# Shaping a helical minibinder against an ESAT-6-like protein

The starting design is an 89-residue minibinder whose two helices, joined by a short loop, lie against a mostly helical ESAT-6-like protein from a Lachnospiraceae bacterium. All structures and binding effects here are computed predictions, not measurements.

Target sequence: MAANLRVTPEELRKASQSFESSNRNIKTITDNIISIADELTSVWTGEASMAYCTKLKGLHDGLNNMQTKIAKQAQSLNDMAGVFENAEKENVQKSGELKKDDFV

Starting binder sequence: DEARQRAIQEKIERILELIREAFRFMDRALARAIGLLASAPDDPPAREKIEEIGSTKEQFKRRHRRLLDSLKELLEAAKRELDDDDDDD

Here is the predicted structure of the unmutated complex.
């Protein structure tokens, strides 16, 4: 019951890697959307087509903004992992000092 | 003609599916991170990160909904203009 007092650095880094993998998948999907949009302009003309494709081009910017937010979260998780590792090192050092004090 | 109309509709549906897939990848990654952080419920830094990731997840869900609604409205307007020109007038 007391074994999981906090998230481990390894778990935080795995979550960060998942965010980076998601960003790569989203980049591939965005490239596919743009490719299909280009094909669409060759078969669909008029004001409705132009409005639809303009909205899709704005999607490129929106997905870039989302990817930036995910990248910031990935970095934050890595920073948090570093903080937890430093706290663990301090705890181990503190325990080692207690053992030295027990030696007379 | 009908072959051209079908090709347009297929490309639009493919685009909509790809948009859903992109947001699904994003949502899944955020949900997994929340699940990992929730494994340590008495850890205040983990709880704060859960809230931050949850806020990001809700923001992306709203953007996804707005984008799909906008694209559907544009498509419905285009279809209505074509139907008015071709069929009933």
């Amino acid at each position: 019951m007391a074994a999981n007092l906090r998230v481990t650095p390894e778990e935080l880094r795995k979550a960060s890697q998942s965010f980076e993998s998601s960003n790569r998948n989203i980049k591939t999907i965005t490239d596919n959307i743009i490719s299909i949009a280009d094909e669409l302009t060759s078969v669909w003309t008029g004001e409705a087509s132009m409005a639809y494709c303009t909205k899709l081009k704005g999607l490129h910017d929106g997905l870039n903004n989302m990817q930036t937010k995910i990248a910031k979260q990935a970095q934050s998780l890595n920073d948090m992992a570093g903080v937890f590792e430093n706290a663990e090192k301090e705890n181990v050092q503190k325990s080692g000092e207690l053992k030295k004090d027990d030696f007379v | 003609d009908e072959a051209r109309q079908r090709a347009i509709q297929e490309k639009i549906e493919r685009i909509l599916e790809l948009i859903r897939e992109a947001f699904r990848f994003m949502d899944r990654a955020l949900a997994r991170a929340i699940g990992l952080l929730a494994s340590a419920p008495d850890d205040p830094p983990a709880r704060e990160k859960i809230e931050e990731i949850g806020s990001t997840k809700e923001q992306f869900k709203r953007r996804h909904r707005r984008l799909l609604d906008s694209l559907k409205e544009l498509l419905e307007a285009a279809k209505r203009e074509l139907d008015d020109d071709d069929d009933d007038d």

The binder's first helix runs along a largely hydrophobic strip of the target, from W44 past I36 and I29 to F19. Its loop lies by the target's R6 and V7, and its second helix returns past the target's M80, M66 and Y52. Each step makes one swap in the parent, the best design so far, and only a swap that improves on the parent is carried forward.

## The hydrophobic strip

Step 1 changes L to Y at position 71, and predicted affinity is severely compromised. In the parent, this leucine on the second helix rests against the target's Y52, K55 and L56. With tyrosine, no reliable binding arrangement emerges, so there are no new contacts to compare. A rigid ring with a polar tip may not fit the space that leucine fills.

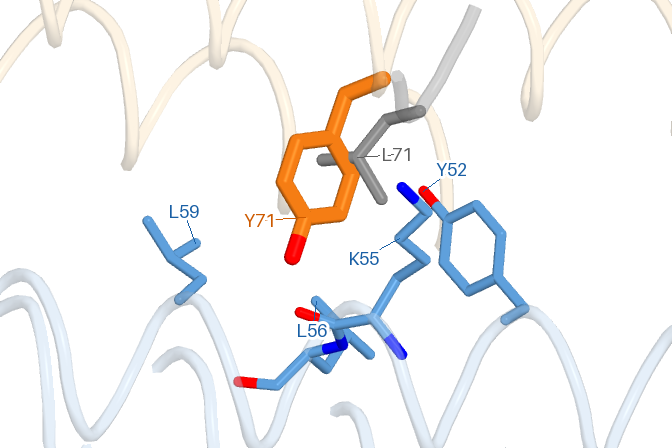
L to Y at position 71 near target Y52, K55, L56 and L59, with the old side chain gray, the new one orange and target residues blue. Dashes in these pictures mark polar contacts in a single prediction; the text counts only contacts that most of the models share.

Step 2, A to Y at position 22, is a predicted regression from the parent. The alanine, midway along the first helix, touches the target's I29. Tyrosine also reaches the target's I26, L63 and M66, and binder L75 picks up target Y52. Touching more residues does not guarantee a better fit: the larger side chain may hold closely spaced helices apart.

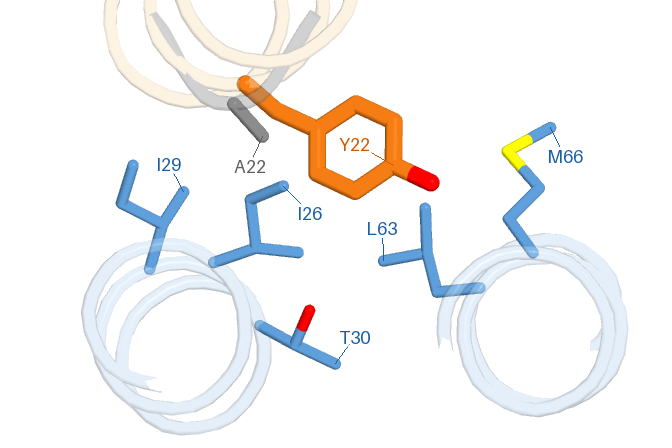
A to Y at position 22, with target I26, I29, L63 and M66.

Step 3 swaps I to W at position 15, and the variant's modelled affinity sinks far below the parent's. The isoleucine projects from the first helix toward the target's I36 and L56. With tryptophan, the complex can no longer be modelled with confidence. The likely difficulty is volume, since a double ring needs much more room than isoleucine even though both are hydrophobic.

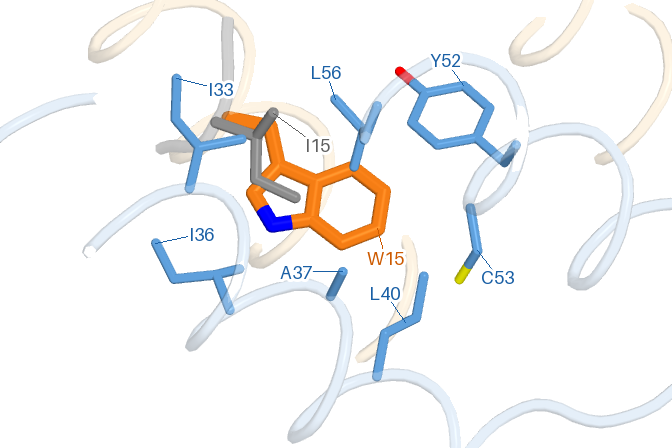
I to W at position 15, with target I33, I36, L40, Y52 and L56.

## The surface around target F19

In step 4, changing I to L at position 53 increases the binder's predicted affinity. On the second helix, isoleucine only grazes the target's F19 and Q73, whereas leucine settles against both. Binder L75 also gains contact with target Y52. The two side chains are the same size, but leucine branches farther from the backbone, which plausibly puts its bulk nearer the target and also suits a helix. This design becomes the parent.

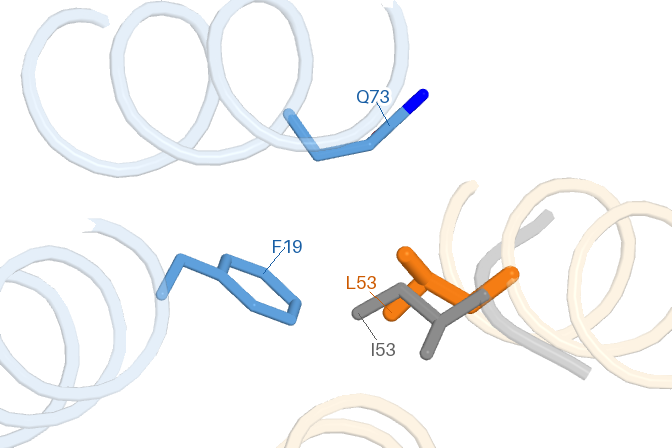
I to L at position 53, with target F19 and Q73.

Step 5 changes A to L at position 29, which compromises predicted affinity. Alanine on the first helix meets the target's F19, and leucine adds the target's S22 and I70. Meanwhile binder A22 loses target I29, and binder A40 loses target R6. Losses on both sides of the swap suggest that the extra bulk shifts the way the helix sits.

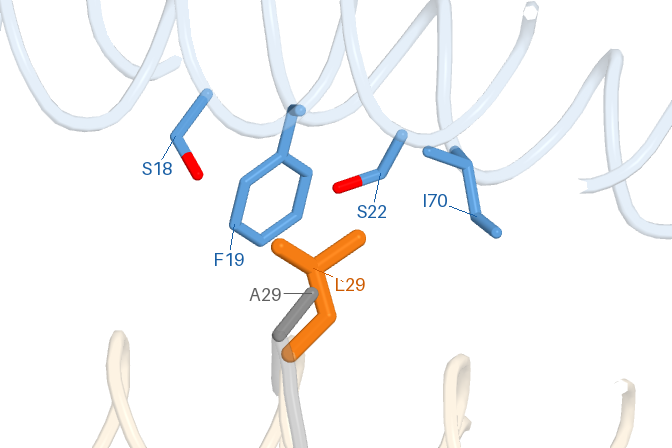
A to L at position 29, with target S18, F19, S22 and I70.

## Along the flanks of the helices

Step 6, I to V at position 8, brings no predicted change from the parent, which stays in place. Near the start of the first helix, both side chains lie against the target's L40, V43 and W44. Valine is one carbon smaller but has the same branching, apparently enough to cover this hydrophobic patch.

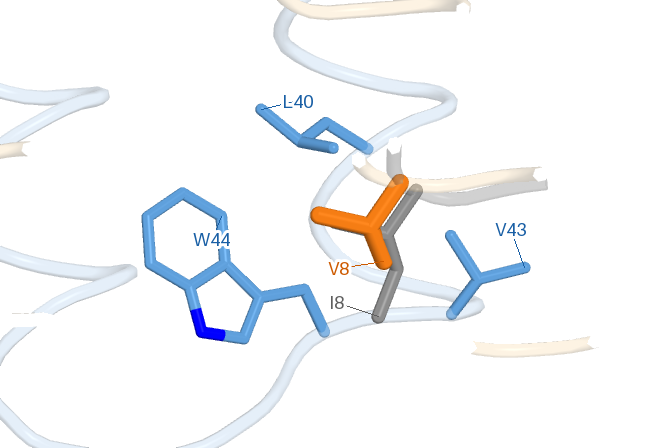
I to V at position 8, with target L40, V43 and W44.

Step 7 swaps L to F at position 67, and modelled affinity stays about level. Leucine on the second helix contacts the target's K55 and L59, and phenylalanine adds target L56. Elsewhere, binder A22 reaches target I26, and the backbone of binder F25 forms a hydrogen bond to target S22. There seems to be room for a ring here, but no net reward for it.

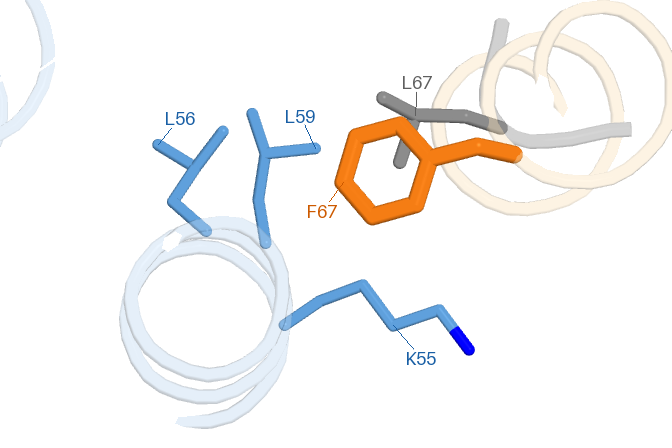
L to F at position 67, with target K55, L56 and L59.

In step 8, changing L to F at position 16 leaves predicted affinity essentially unaltered. Both residues merely brush the target's Y52 from the first helix. Binder L36 gains target L12, while binder R63 loses target M66. An aromatic ring can pack well against tyrosine, but this one apparently lies too far to the side to do so.

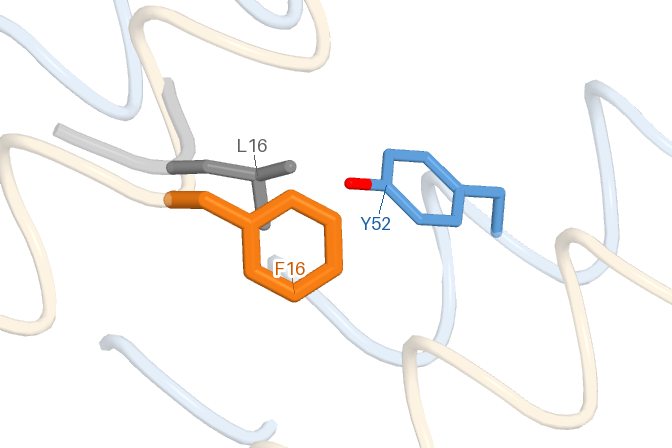
L to F at position 16, with target Y52.

Step 9 changes F to E at position 25, and computed affinity is about the same. In the parent, this first-helix phenylalanine covers the target's N25, I26 and I29. Glutamate gives up I29, touches target S22 and hydrogen-bonds to N25. The site appears to be a partly polar edge, where a hydrogen bond can make up for some lost hydrophobic contact.

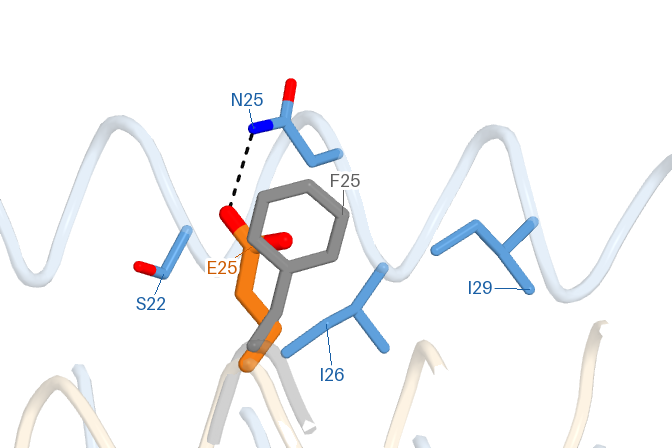
F to E at position 25, with target S22, N25, I26 and I29.

Step 10, F to L at position 60, is predicted to be a regression. From the second helix, phenylalanine spans the target's M66, K69 and I70, but leucine retains only M66. Binder L53 also loses target F19, and smaller rearrangements occur at binder A22 and in the loop. The broad ring probably fills space that leucine cannot, and may help seat position 53.

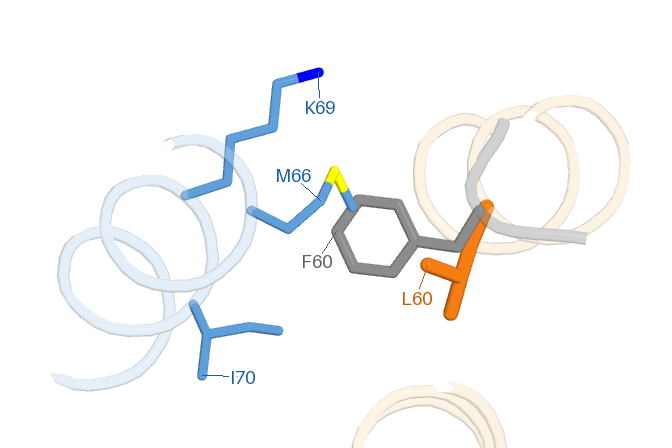
F to L at position 60, with target M66, K69 and I70.

Step 11 swaps K to R at position 11, and the variant's predicted affinity remains close to the parent's. Lysine on the first helix forms a salt bridge with the target's E39 and lies across the target's I36, L40 and V43. Arginine keeps all of these except V43. Either residue seems to supply what the site uses, a positive charge on a long hydrocarbon stem.

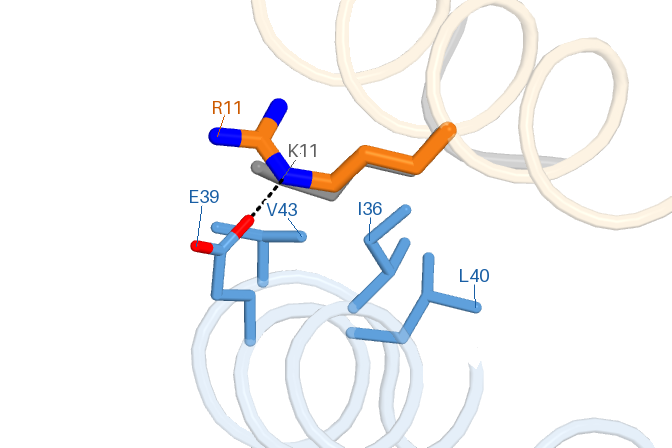
K to R at position 11, with target I36, E39, L40 and V43.

## The middle of the interface

In step 12, changing E to P at position 21 sharply decreases predicted affinity. Glutamate leans on the target's I29, while proline makes no lasting contact. Binder F23 and M26 both lose target M66, and binder F25 loses target I26. Proline lacks the amide hydrogen that a helix uses for backbone bonding, so it probably distorts the first helix and displaces these neighbors.

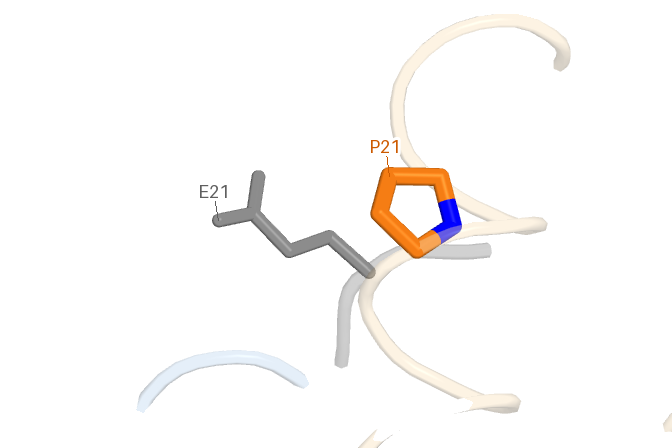
E to P at position 21, with the old binder laid onto the new pose and no target residue near enough to draw.

Step 13 changes R to L at position 63, and modelled affinity is compromised. Both side chains reach from the second helix to the target's M66. Binder F25 loses target I26 but gains a backbone hydrogen bond to target S22. These contacts do not explain the decline, though they show that a hydrophobic neighbor alone is no reason to replace a charged residue.

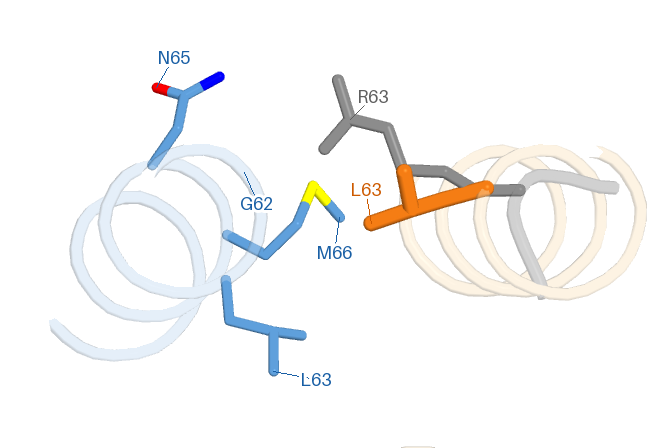
R to L at position 63, with target G62, L63, N65 and M66.

Step 14, A to T at position 22, falls behind the parent in predicted binding. Threonine adds the target's I26 to alanine's contact with I29. Binder L37 gains target M80, but binder F23 loses target L63 and binder A40 loses target R6. Both tyrosine and the much smaller threonine fare worse here, suggesting a tight spot best served by alanine, which also favors a helix more than either.

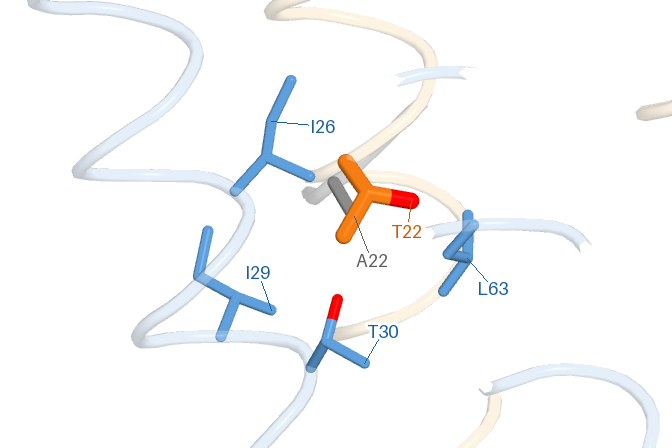
A to T at position 22, with target I26, I29, T30 and L63.

## The loop end and the polar rim

Step 15 swaps L to Y at position 30, and modelled affinity rises above the parent's. Both side chains extend from the first helix to the target's F19 and I70, so the ring may simply fit the same surface better. Elsewhere, binder L36 moves from target E11 to A15, binder P45 gains target F84, and the backbone of binder F25 bonds to target S22. Binder M26 loses target I26, and binder K49 loses a hydrogen bond to target Q73. With so many shifts, the source of the gain is uncertain. Y30 joins L53 in the new parent.

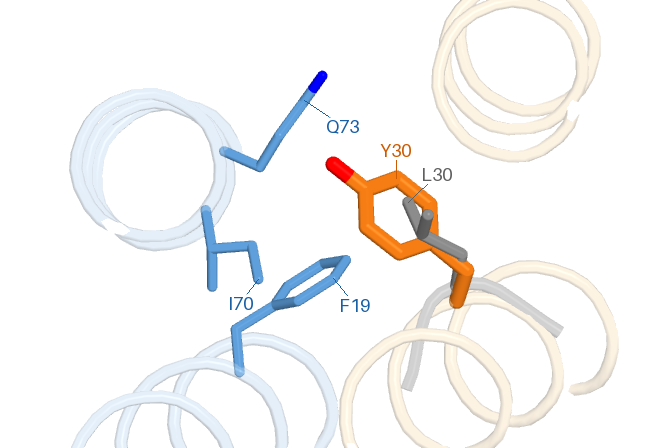
L to Y at position 30, with target F19, I70 and Q73.

In step 16, A to L at position 29, now beside binder Y30, decreases predicted affinity. Leucine keeps alanine's contact with target F19 and adds the target's S18, S22 and I70. Binder L36 and L37 find new partners, but binder M26 loses target I70, and the hydrogen bond from binder F25 to target S22 disappears. Leucine fares worse whichever residue occupies position 30, which supports the idea that position 29 has little room.

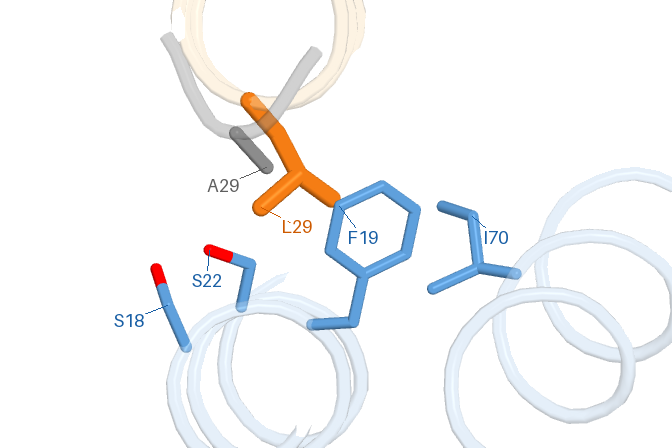
A to L at position 29 in the Y30 parent, with target S18, F19, S22 and I70.

Step 17 changes D to N at position 43, and predicted affinity is weakened. The aspartate, in the loop, forms a salt bridge with the target's R6. Asparagine loses that partner and only skims target F84. Binder A40 also lets go of R6, and binder P45 of F84, while contacts shift at binder R32 and L36. Because aspartate and asparagine are nearly the same shape, the negative charge is probably what holds the loop in place.

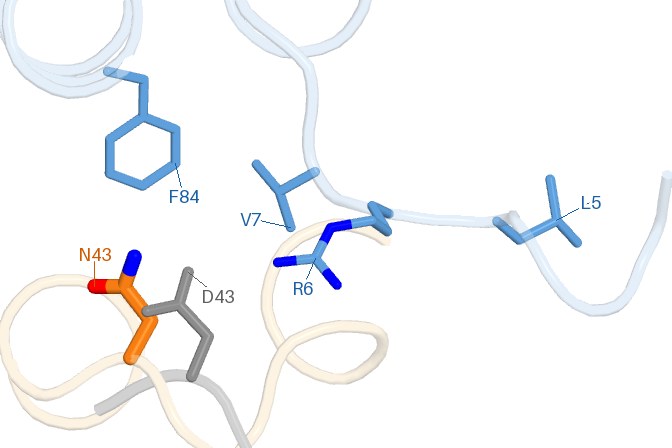
D to N at position 43, with target L5, R6, V7 and F84.

Step 18, D to R at position 69, yields no predicted change from the parent. Neither side chain on the second helix makes steady contact with the target, which likely explains why reversing the charge matters so little. Binder Y30 gains packing and a hydrogen bond with target Q73 in this model, without any net benefit.

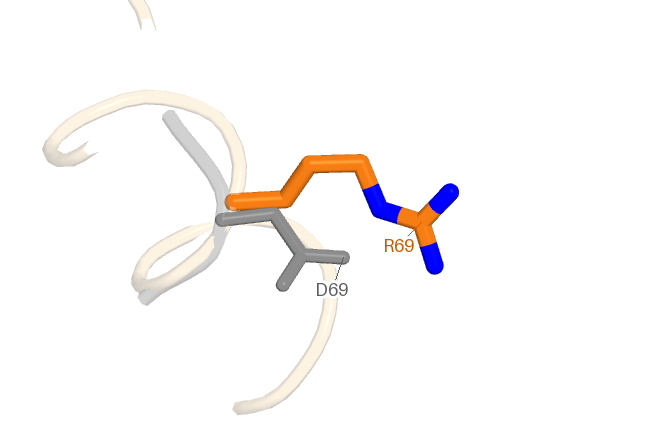
D to R at position 69, with no target residue close enough to be shown.

Step 19 swaps Q to E at position 59, and expected affinity stays about level. In the parent, this second-helix glutamine is only just in touch with the target's K69. Glutamate could in principle pair with that lysine, but it forms no persistent contact. Opposite charges on an exposed rim may be just as well satisfied by water.

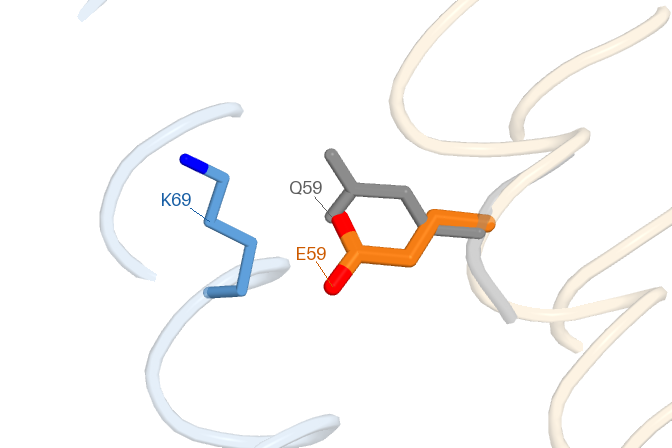
Q to E at position 59, with target K69.

## What the target wants from a binder

The best design carries two swaps, I to L at position 53 and L to Y at position 30. It is predicted to bind better than the starting design, and its interface is modelled with confidence.

Final binder sequence: DEARQRAIQEKIERILELIREAFRFMDRAYARAIGLLASAPDDPPAREKIEELGSTKEQFKRRHRRLLDSLKELLEAAKRELDDDDDDD

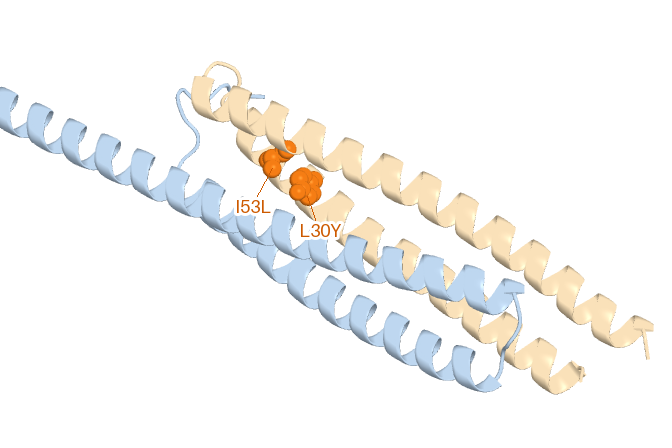
The whole final complex, with the target pale blue, the binder pale orange and the side chains that differ from the start as orange spheres.

The predictions favor a long hydrophobic interface with side chains sized to each site. Around the target's F19, they favor binder Y30 and L53 together with a small alanine at position 29. Binder position 22 also does best with alanine, facing target I29, while position 60 benefits from phenylalanine against target M66 and K69. Binder I15 and L71, toward the target's I36 and Y52 respectively, do far better as aliphatic residues than as the aromatics tried.

Among charged residues, the models favor binder D43 opposite target R6, accept lysine or arginine at position 11 opposite target E39, and prefer arginine to leucine at position 63 for reasons that remain unclear. Binder positions 8, 16, 25, 59, 67 and 69 tolerate the swaps tried but gain nothing from them. The changes to avoid, by these predictions, are added bulk at binder positions 15, 22, 29 and 71, a smaller residue at 60, loss of the charge at 43, and proline in the middle of the first helix.